# Substitutions in a minibinder against a Paenibacillus DUF4358 protein

The target was a DUF4358 domain-containing protein from Paenibacillus.

Target sequence: MKKLIFTMMAVTLLLVGCGAKKEEAVNVPVSEIMNAIKEKGEYVMGFEEINLKQDTDTAGKLNIDPASIEEGMLLRSMINIRADEIIILKAQDASKIEDLKKALDDEIANLDQIWSTYLPQEYEKVQHHIIKQQGNYLILIVADNPETLEKIFMDKLAPDSK

Starting minibinder sequence: PSKKEVEGMIEAIDKNLDIHEKNPKYRDEEDMRELRKVKKKLESGNYDEKEMVKEYFKVIGLSVIRMVAKGPDEDVQDLIDYVIKNL

A model of the two together, with the target as the first chain:
């Protein structure tokens, strides 16, 4: 009985003492950032959220190699009368950033082609897009108030969010 | 979707159908058929909710694209505004 109690305590302490949780400030989940953006932007019904690491067909259509990202999320409208689109990528490493930035630039060029002659108010969202890098993270924002959503992205990645 | 969301979807379909029925410029028989099919599914309550939402937005969106390509009038613009604000 005493031997079993000490063994269980030691095993429990080792599992609790693992430093895996202490590393979360360095590795902010893309899903956590996207969830905060969804809440602020009130993106509910009529929007689809796609995991670009898992949905390789969608990633391929965006020219995003799943091997180039550790995580990737796409949020977009299900209806072609709202231009709102958000892409958040965590690059696998710094060497992938330039190609991933090009993919985001190419997506904006694609949206520009779609929206420029279609719906003027929605096209303004495309024209005022934001692409932002913070470390190995990238975001593309097409929204009414893109600076507000950019601030959420930057705040989640700030050093004092440890 | 909620009962209110379903009612909003049906209202958007009815607005779309009314434009097709009243204005030969926009009339598209295939789009009208698909809109009526989606409306009947929504009214039945017998559907997979996620797939129903996808089908609704696809059918509404295709009809709106064709109307906008023909030059949207006040009624088409009102439909667009309704869809954006209510769903």
């Amino acid at each position: 009985m005493k031997k079993l109690i000490f063994t269980m305590m030691a095993v429990t302490l080792l599992l609790v003492g693992c430093g895996a949780k202490k590393e979360e400030a360095v590795n902010v989940p893309v899903s956590e950032i996207m969830n905060a953006i969804k809440e602020k932007g009130e993106y509910v019904m009529g929007f689809e959220e796609i995991n670009l690491k898992q949905d390789t067909d969608t990633a391929g259509k965006l020219n995003i190699d799943p091997a180039s990202i550790e995580e990737g999320m796409l949020l977009r409208s299900m209806i072609n009368i709202r231009a709102d689109e958000i892409i958040i990528l965590k690059a696998q490493d710094a060497s992938k950033i330039e190609d991933l930035k090009k993919a985001l630039d190419d997506e904006i060029a694609n949206l520009d082609q779609i929206w420029s002659t279609y719906l003027p108010q929605e096209y303004e969202k495309v024209q005022h897009h934001i692409i932002k890098q913070q470390g190995n993270y990238l975001i593309l924002i097409v929204a009414d108030n893109p600076e507000t959503l950019e601030k959420i992205f930057m705040d989640k990645l700030a050093p004092d969010s440890k | 979707p909620s009962k209110k969301e379903v009612e909003g979807m049906i209202e958007a379909i009815d607005k779309n159908l009314d434009i097709h029925e009243k204005n030969p410029k926009y009339r598209d028989e295939e789009d009208m058929r698909e809109l009526r099919k989606v409306k009947k599914k929504l009214e039945s309550g017998n559907y997979d909710e996620k797939e129903m939402v996808k089908e609704y937005f696809k059918v509404i969106g295709l009809s709106v694209i064709r109307m906008v390509a023909k030059g949207p009038d006040e009624d088409v613009q009102d439909l667009i505004d309704y869809v954006i604000k209510n769903l």

All structures and effects on binding described here were computed by a predictive model, not measured in a laboratory.

## 1. L62D

The first candidate carried L62D in the binder's third helix, where the leucine had no consistent contact with the target. Predicted binding was improved over the starting sequence, and this became the working design.

D62 formed a hydrogen bond to target N80. Binder V53 and K54 also gained contact with target M78, and binder I65 with target I81. A carboxylate can accept a hydrogen bond from an asparagine amide, which leucine cannot, and this probably helped seat the helix.

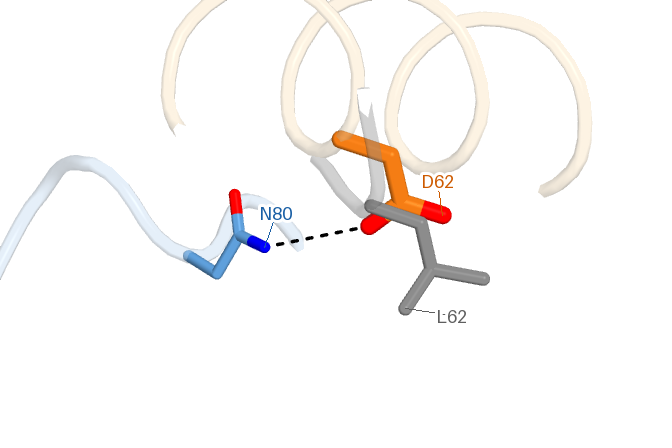
L62D beside target N80, with the old side chain in gray, the new one in orange and the target in blue. The close-ups each come from a single predicted structure, whose polar contacts are dashed; the text follows the consensus of the predictions, so the two can differ.

## 2. I60M

Binder I60, also in helix 3, rested against target I79. With I60M, predicted binding was essentially unchanged, so the working design kept its isoleucine. Methionine touched the same target residue, and its longer, more flexible chain apparently added nothing useful.

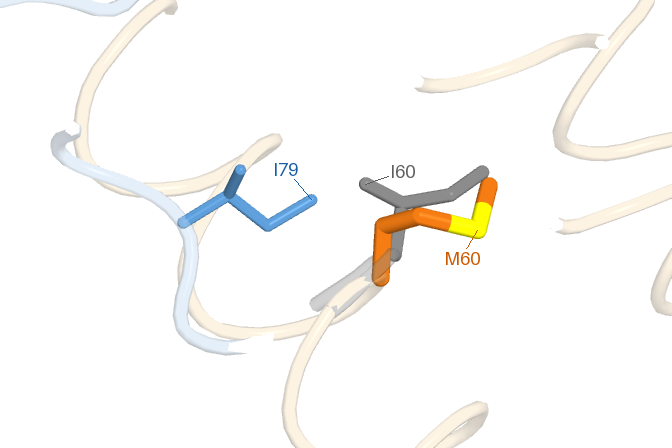
I60M shown with target I79.

## 3. K54L and F57W

K54L and F57W were made together in helix 3. K54 had touched target M78, while F57 lay across the target loop residues M45, G46, M78 and I79. The candidate was far less likely to bind, by the model, and was set aside.

The model could not place it reliably on the target. Tryptophan may have been too large for the space phenylalanine filled, but its effect could not be separated from that of K54L.

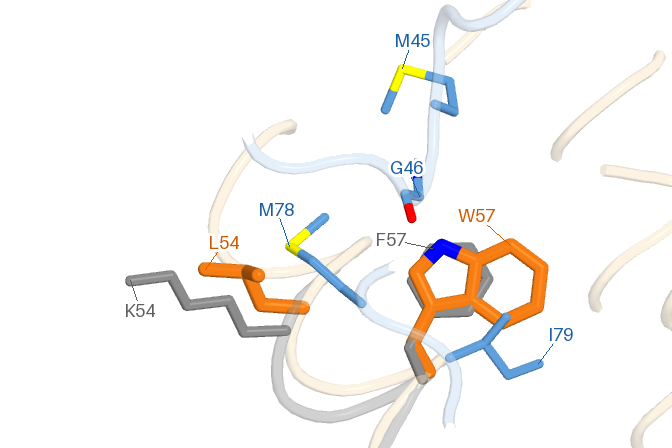
F57W and K54L with target M45, G46, M78 and I79.

## 4. F57L and V68I

F57L replaced the same phenylalanine with a smaller side chain, and V68I enlarged a helix 3 valine that touched target Y118 and L119. The result was a poorer predicted binder, and neither substitution was kept.

L57 no longer reached target M45, and I68 retained only L119, although binder I65 picked up Y118. The D62 hydrogen bond disappeared, as did the contacts of binder V53 with target M78 and binder I60 with target I79. Either substitution could have shifted the helix.

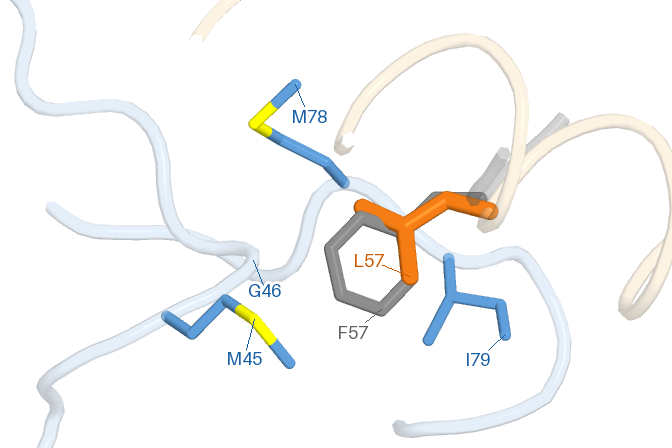
F57L with target M45, G46, M78 and I79.

## 5. E5D and M9S

In the binder's first helix, E5 and M9 both leaned against target M45. Shortening them with E5D and M9S was predicted to diminish binding sharply, and the working design stood.

No dependable arrangement of the complex emerged. Aspartate and serine offer little nonpolar surface to a methionine, and both favor helices less than the residues they replaced, so lost packing or a less stable helix could have been responsible.

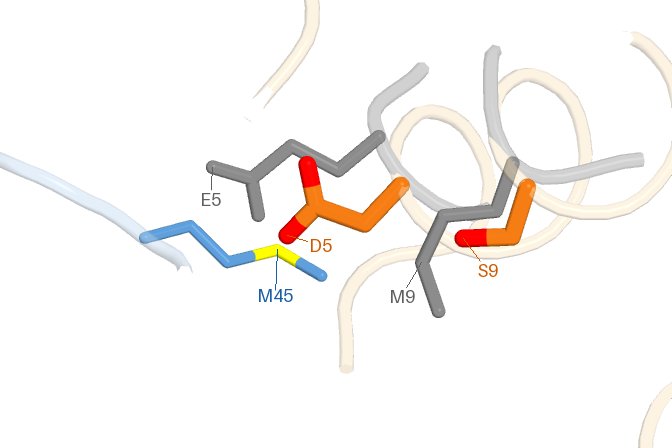
E5D and M9S near target M45.

## 6. E5S and G61Y

This candidate combined E5S, beside target M45, with G61Y in helix 3, where the glycine only grazed target I79, N80 and I81. It was predicted to bind much more weakly and was dropped.

Its position on the target was too uncertain to assign contacts. Glycine can let a helix approach a loop closely, and a tyrosine there plausibly blocked that approach, though E5S may have contributed.

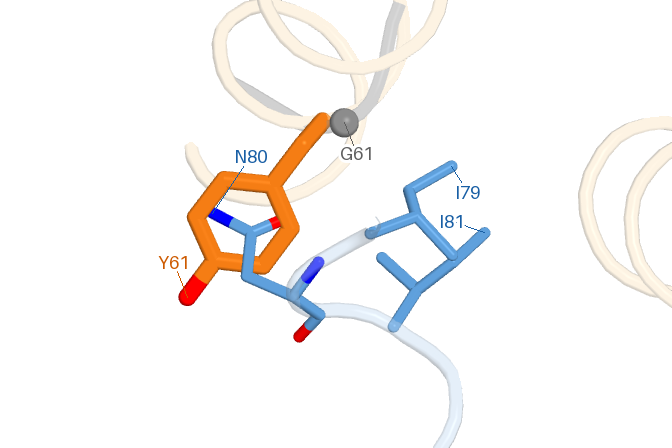
G61Y overlaid on the working design's pose, with target I79, N80 and I81.

## 7. V68E and V83W

V68E changed the valine next to target Y118 and L119, and V83W changed a helix 4 valine that touched target I81. Predicted binding was greatly reduced, so both valines stayed.

The model found no convincing way to dock this candidate. A charge against nonpolar side chains, a bulky ring in a valine-sized space, or both could have disrupted the fit.

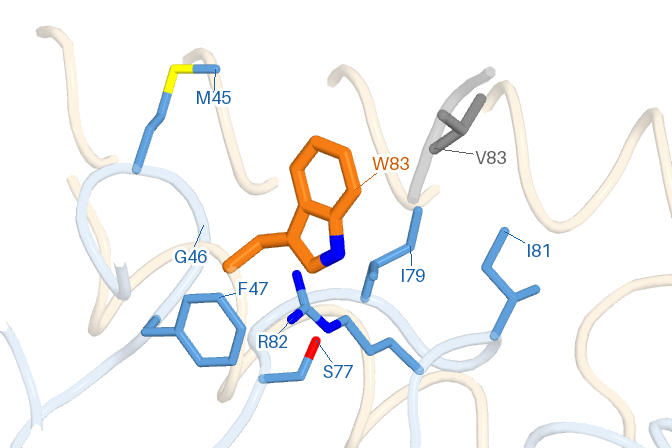
V83W overlaid on the working design's pose, with target M45, G46, F47, S77, I79, I81 and R82.

## 8. V53L and I65M

V53L and I65M replaced two beta-branched residues of helix 3. V53 had touched target M78, and I65 had touched target N80 and I81. The pair was predicted to boost binding and joined D62 in the working design.

L53 now met target M45, while M65 stretched from target I81 to Y118 and L119. Longer nonpolar side chains may have filled the interface better, with methionine bridging two target loops, but neither substitution was tested alone.

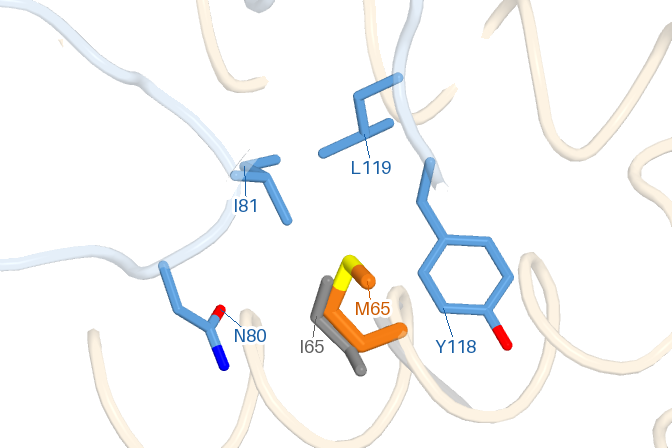
I65M with target N80, I81, Y118 and L119.

## 9. L53Y

L53Y put an aromatic ring in place of the leucine touching target M45. By the model, this candidate was less likely to bind, and leucine was retained.

Y53 still contacted M45, but the binder's terminal L87 lost its contact with target F47. The larger ring may have disturbed the surrounding packing without finding a new partner.

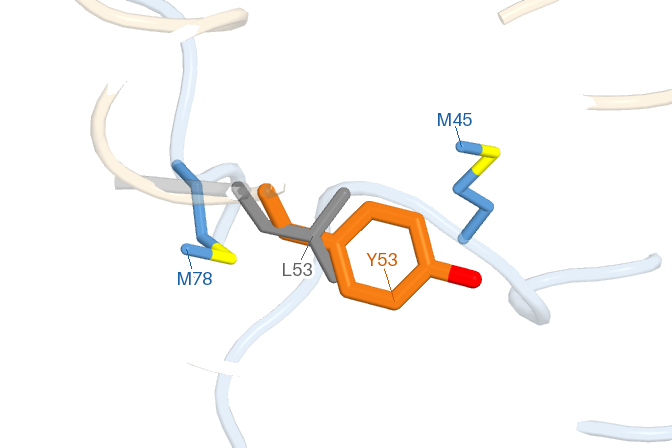
L53Y with target M45 and M78.

## 10. M65P and V68L

M65P replaced the methionine spanning target I81, Y118 and L119, while V68L lengthened the valine beside the latter two. This was a much poorer predicted binder and went no further.

L68 kept both contacts, but P65 only brushed target N80, I81 and Y118, and the D62 hydrogen bond was lost. Proline is short and lacks the backbone NH that a helix relies on, making it the likelier cause, although the pairing left that unproven.

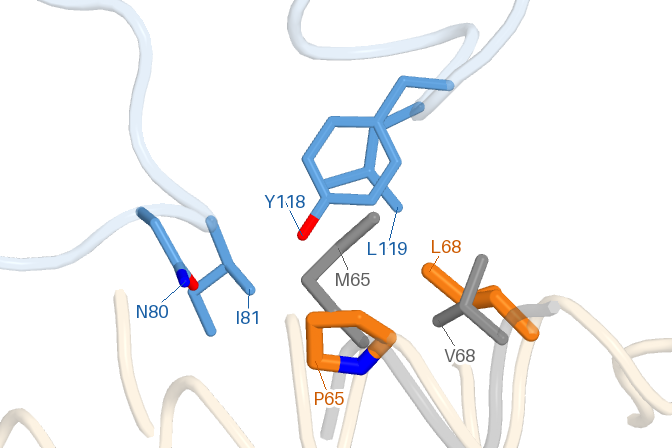
M65P and V68L with target N80, I81, Y118 and L119.

## 11. I84R

Binder I84, in helix 4, lay against target I81 and R82. I84R left predicted binding about the same and was not adopted.

R84 made a salt bridge with target E122, a hydrogen bond to Q121 and a backbone hydrogen bond to R82, but gave up I81. Binder L87 exchanged its contact with target F47 for a main-chain hydrogen bond to target G46. New polar bonds need not yield a net gain, and here they may only have offset lost packing and the cost of shedding water.

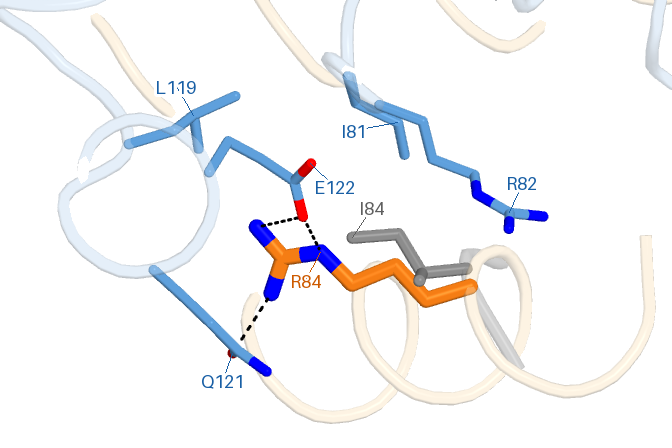
I84R with target I81, R82, L119, Q121 and E122.

## 12. M65R

M65R placed arginine where methionine had contacted target I81, Y118 and L119. Predicted binding was reduced, so M65 remained.

R65 touched only Y118. Target N80 gained a hydrogen bond to the backbone of binder G61 but lost the one to D62. Length alone seemed insufficient at position 65, probably because a charged tip suits this largely nonpolar patch poorly.

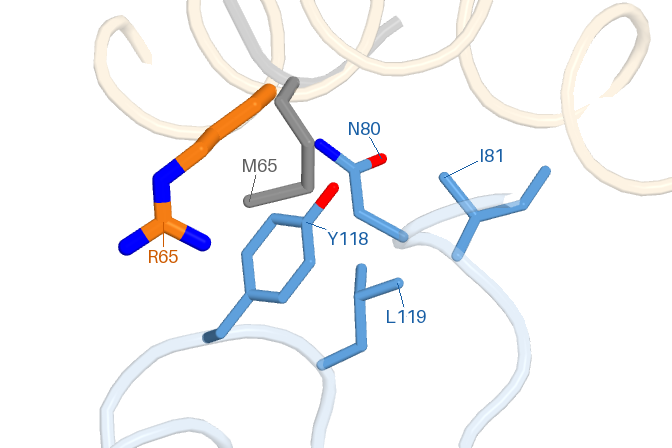
M65R with target N80, I81, Y118 and L119.

## 13. V64I and I84N

V64I enlarged a helix 3 valine touching target I81, and I84N replaced the isoleucine beside target I81 and R82. The candidate was predicted to bind more tightly and became the working design.

I64 stayed against I81, while N84 contacted only R82. Binder I80 newly reached target I81, and L87 again traded target F47 for a main-chain hydrogen bond to G46. That trade had brought no net gain with I84R, so closer packing around I81 was a plausible explanation, though the share of each substitution was unknown.

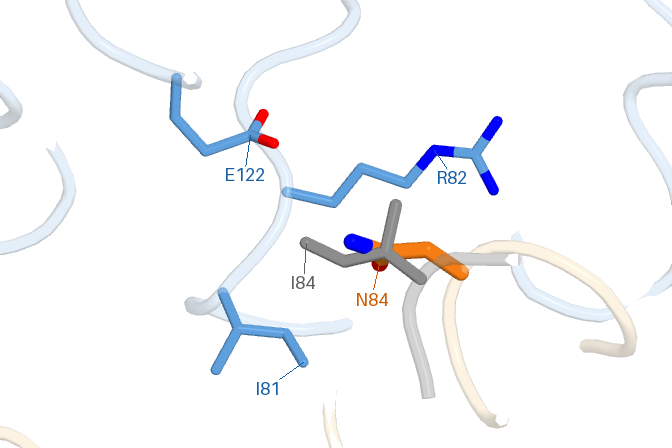
I84N with target I81, R82 and E122.

## 14. I64F and V68I

I64F and V68I added bulk to helix 3, where I64 met target I81 and V68 met target Y118 and L119. Together they were predicted to diminish binding, and the working design was left as it was.

F64 reached target I79 as well as I81, and I68 kept the valine's partners. However, binder I60 lost I79, and M65 lost I81 and L119. The larger residues seemed to crowd out their own neighbors.

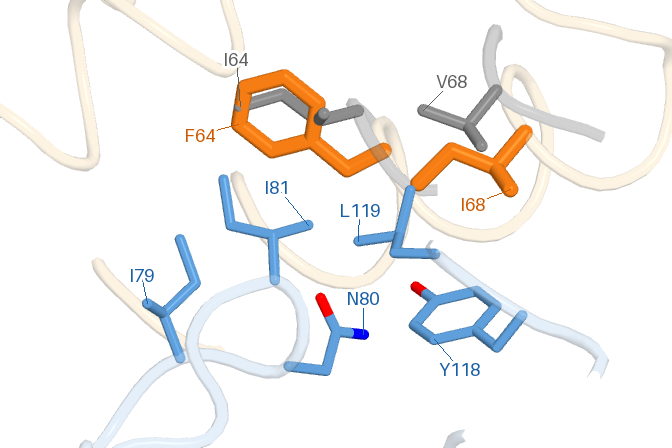
V68I and I64F with target I79, N80, I81, Y118 and L119.

## 15. I60L

I60L exchanged the isoleucine against target I79 for its isomer. This candidate was a better predicted binder, and the substitution was kept.

L60 also touched just I79, so the contacts did not explain the gain. Since methionine had made no difference in an earlier working design, leucine's particular shape may have mattered.

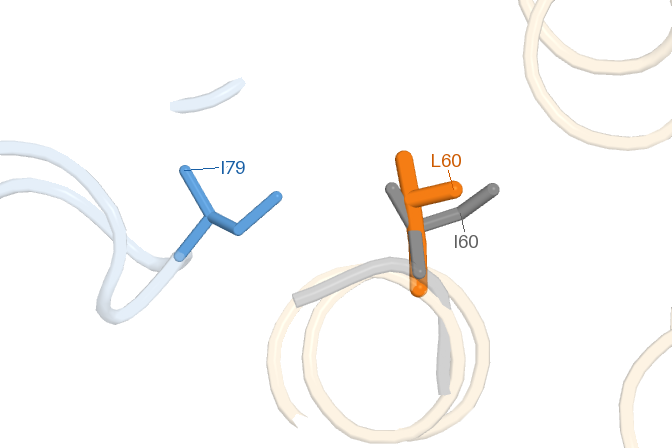
I60L beside target I79.

## The final design and what the target favors

The best design overall carried V53L, I60L, L62D, V64I, I65M and I84N. It was a far better predicted binder than the start, with a confidently modelled interface.

Final sequence: PSKKEVEGMIEAIDKNLDIHEKNPKYRDEEDMRELRKVKKKLESGNYDEKEMLKEYFKVLGDSIMRMVAKGPDEDVQDLIDYVNKNL

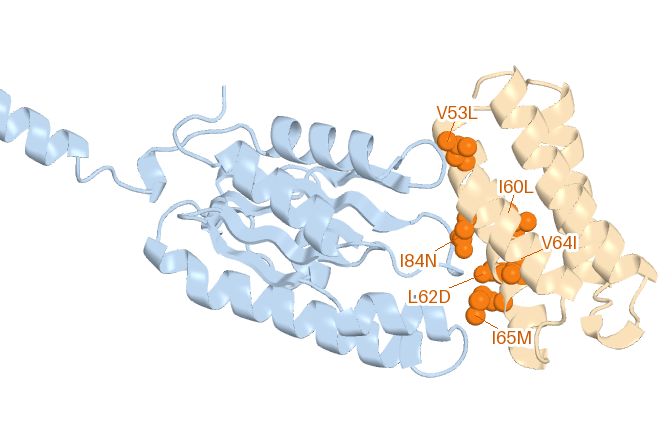
The final complex, with the target in pale blue, the binder in pale orange and side chains that differ from the start as orange spheres.

The predictions favored a mostly nonpolar face on helix 3, laid across the target's loops. Binder F57 and L53 covered target M45 and M78, helped by the long side chains of E5, M9 and K54. Leucine suited position 60 against target I79, and the aliphatic binder residues I64, I80 and V83 surrounded target I81. A flexible methionine at 65 and a compact valine at 68 met target Y118 and L119.

The clearest polar preference was for aspartate at 62, whose hydrogen bond to target N80 was missing from several poorer predicted binders. Position 84 tolerated polar residues. In the final model, N84 hydrogen-bonded to target R82, and binder L87 made backbone hydrogen bonds with target G46 and R82.

The predictions disfavored tyrosine at 53 and arginine at 65. With less certainty, because the substitutions came in pairs, they also argued against replacing F57 or V68, shortening residues 5 and 9, putting proline at 65, and introducing large aromatic rings at 61, 64 or 83.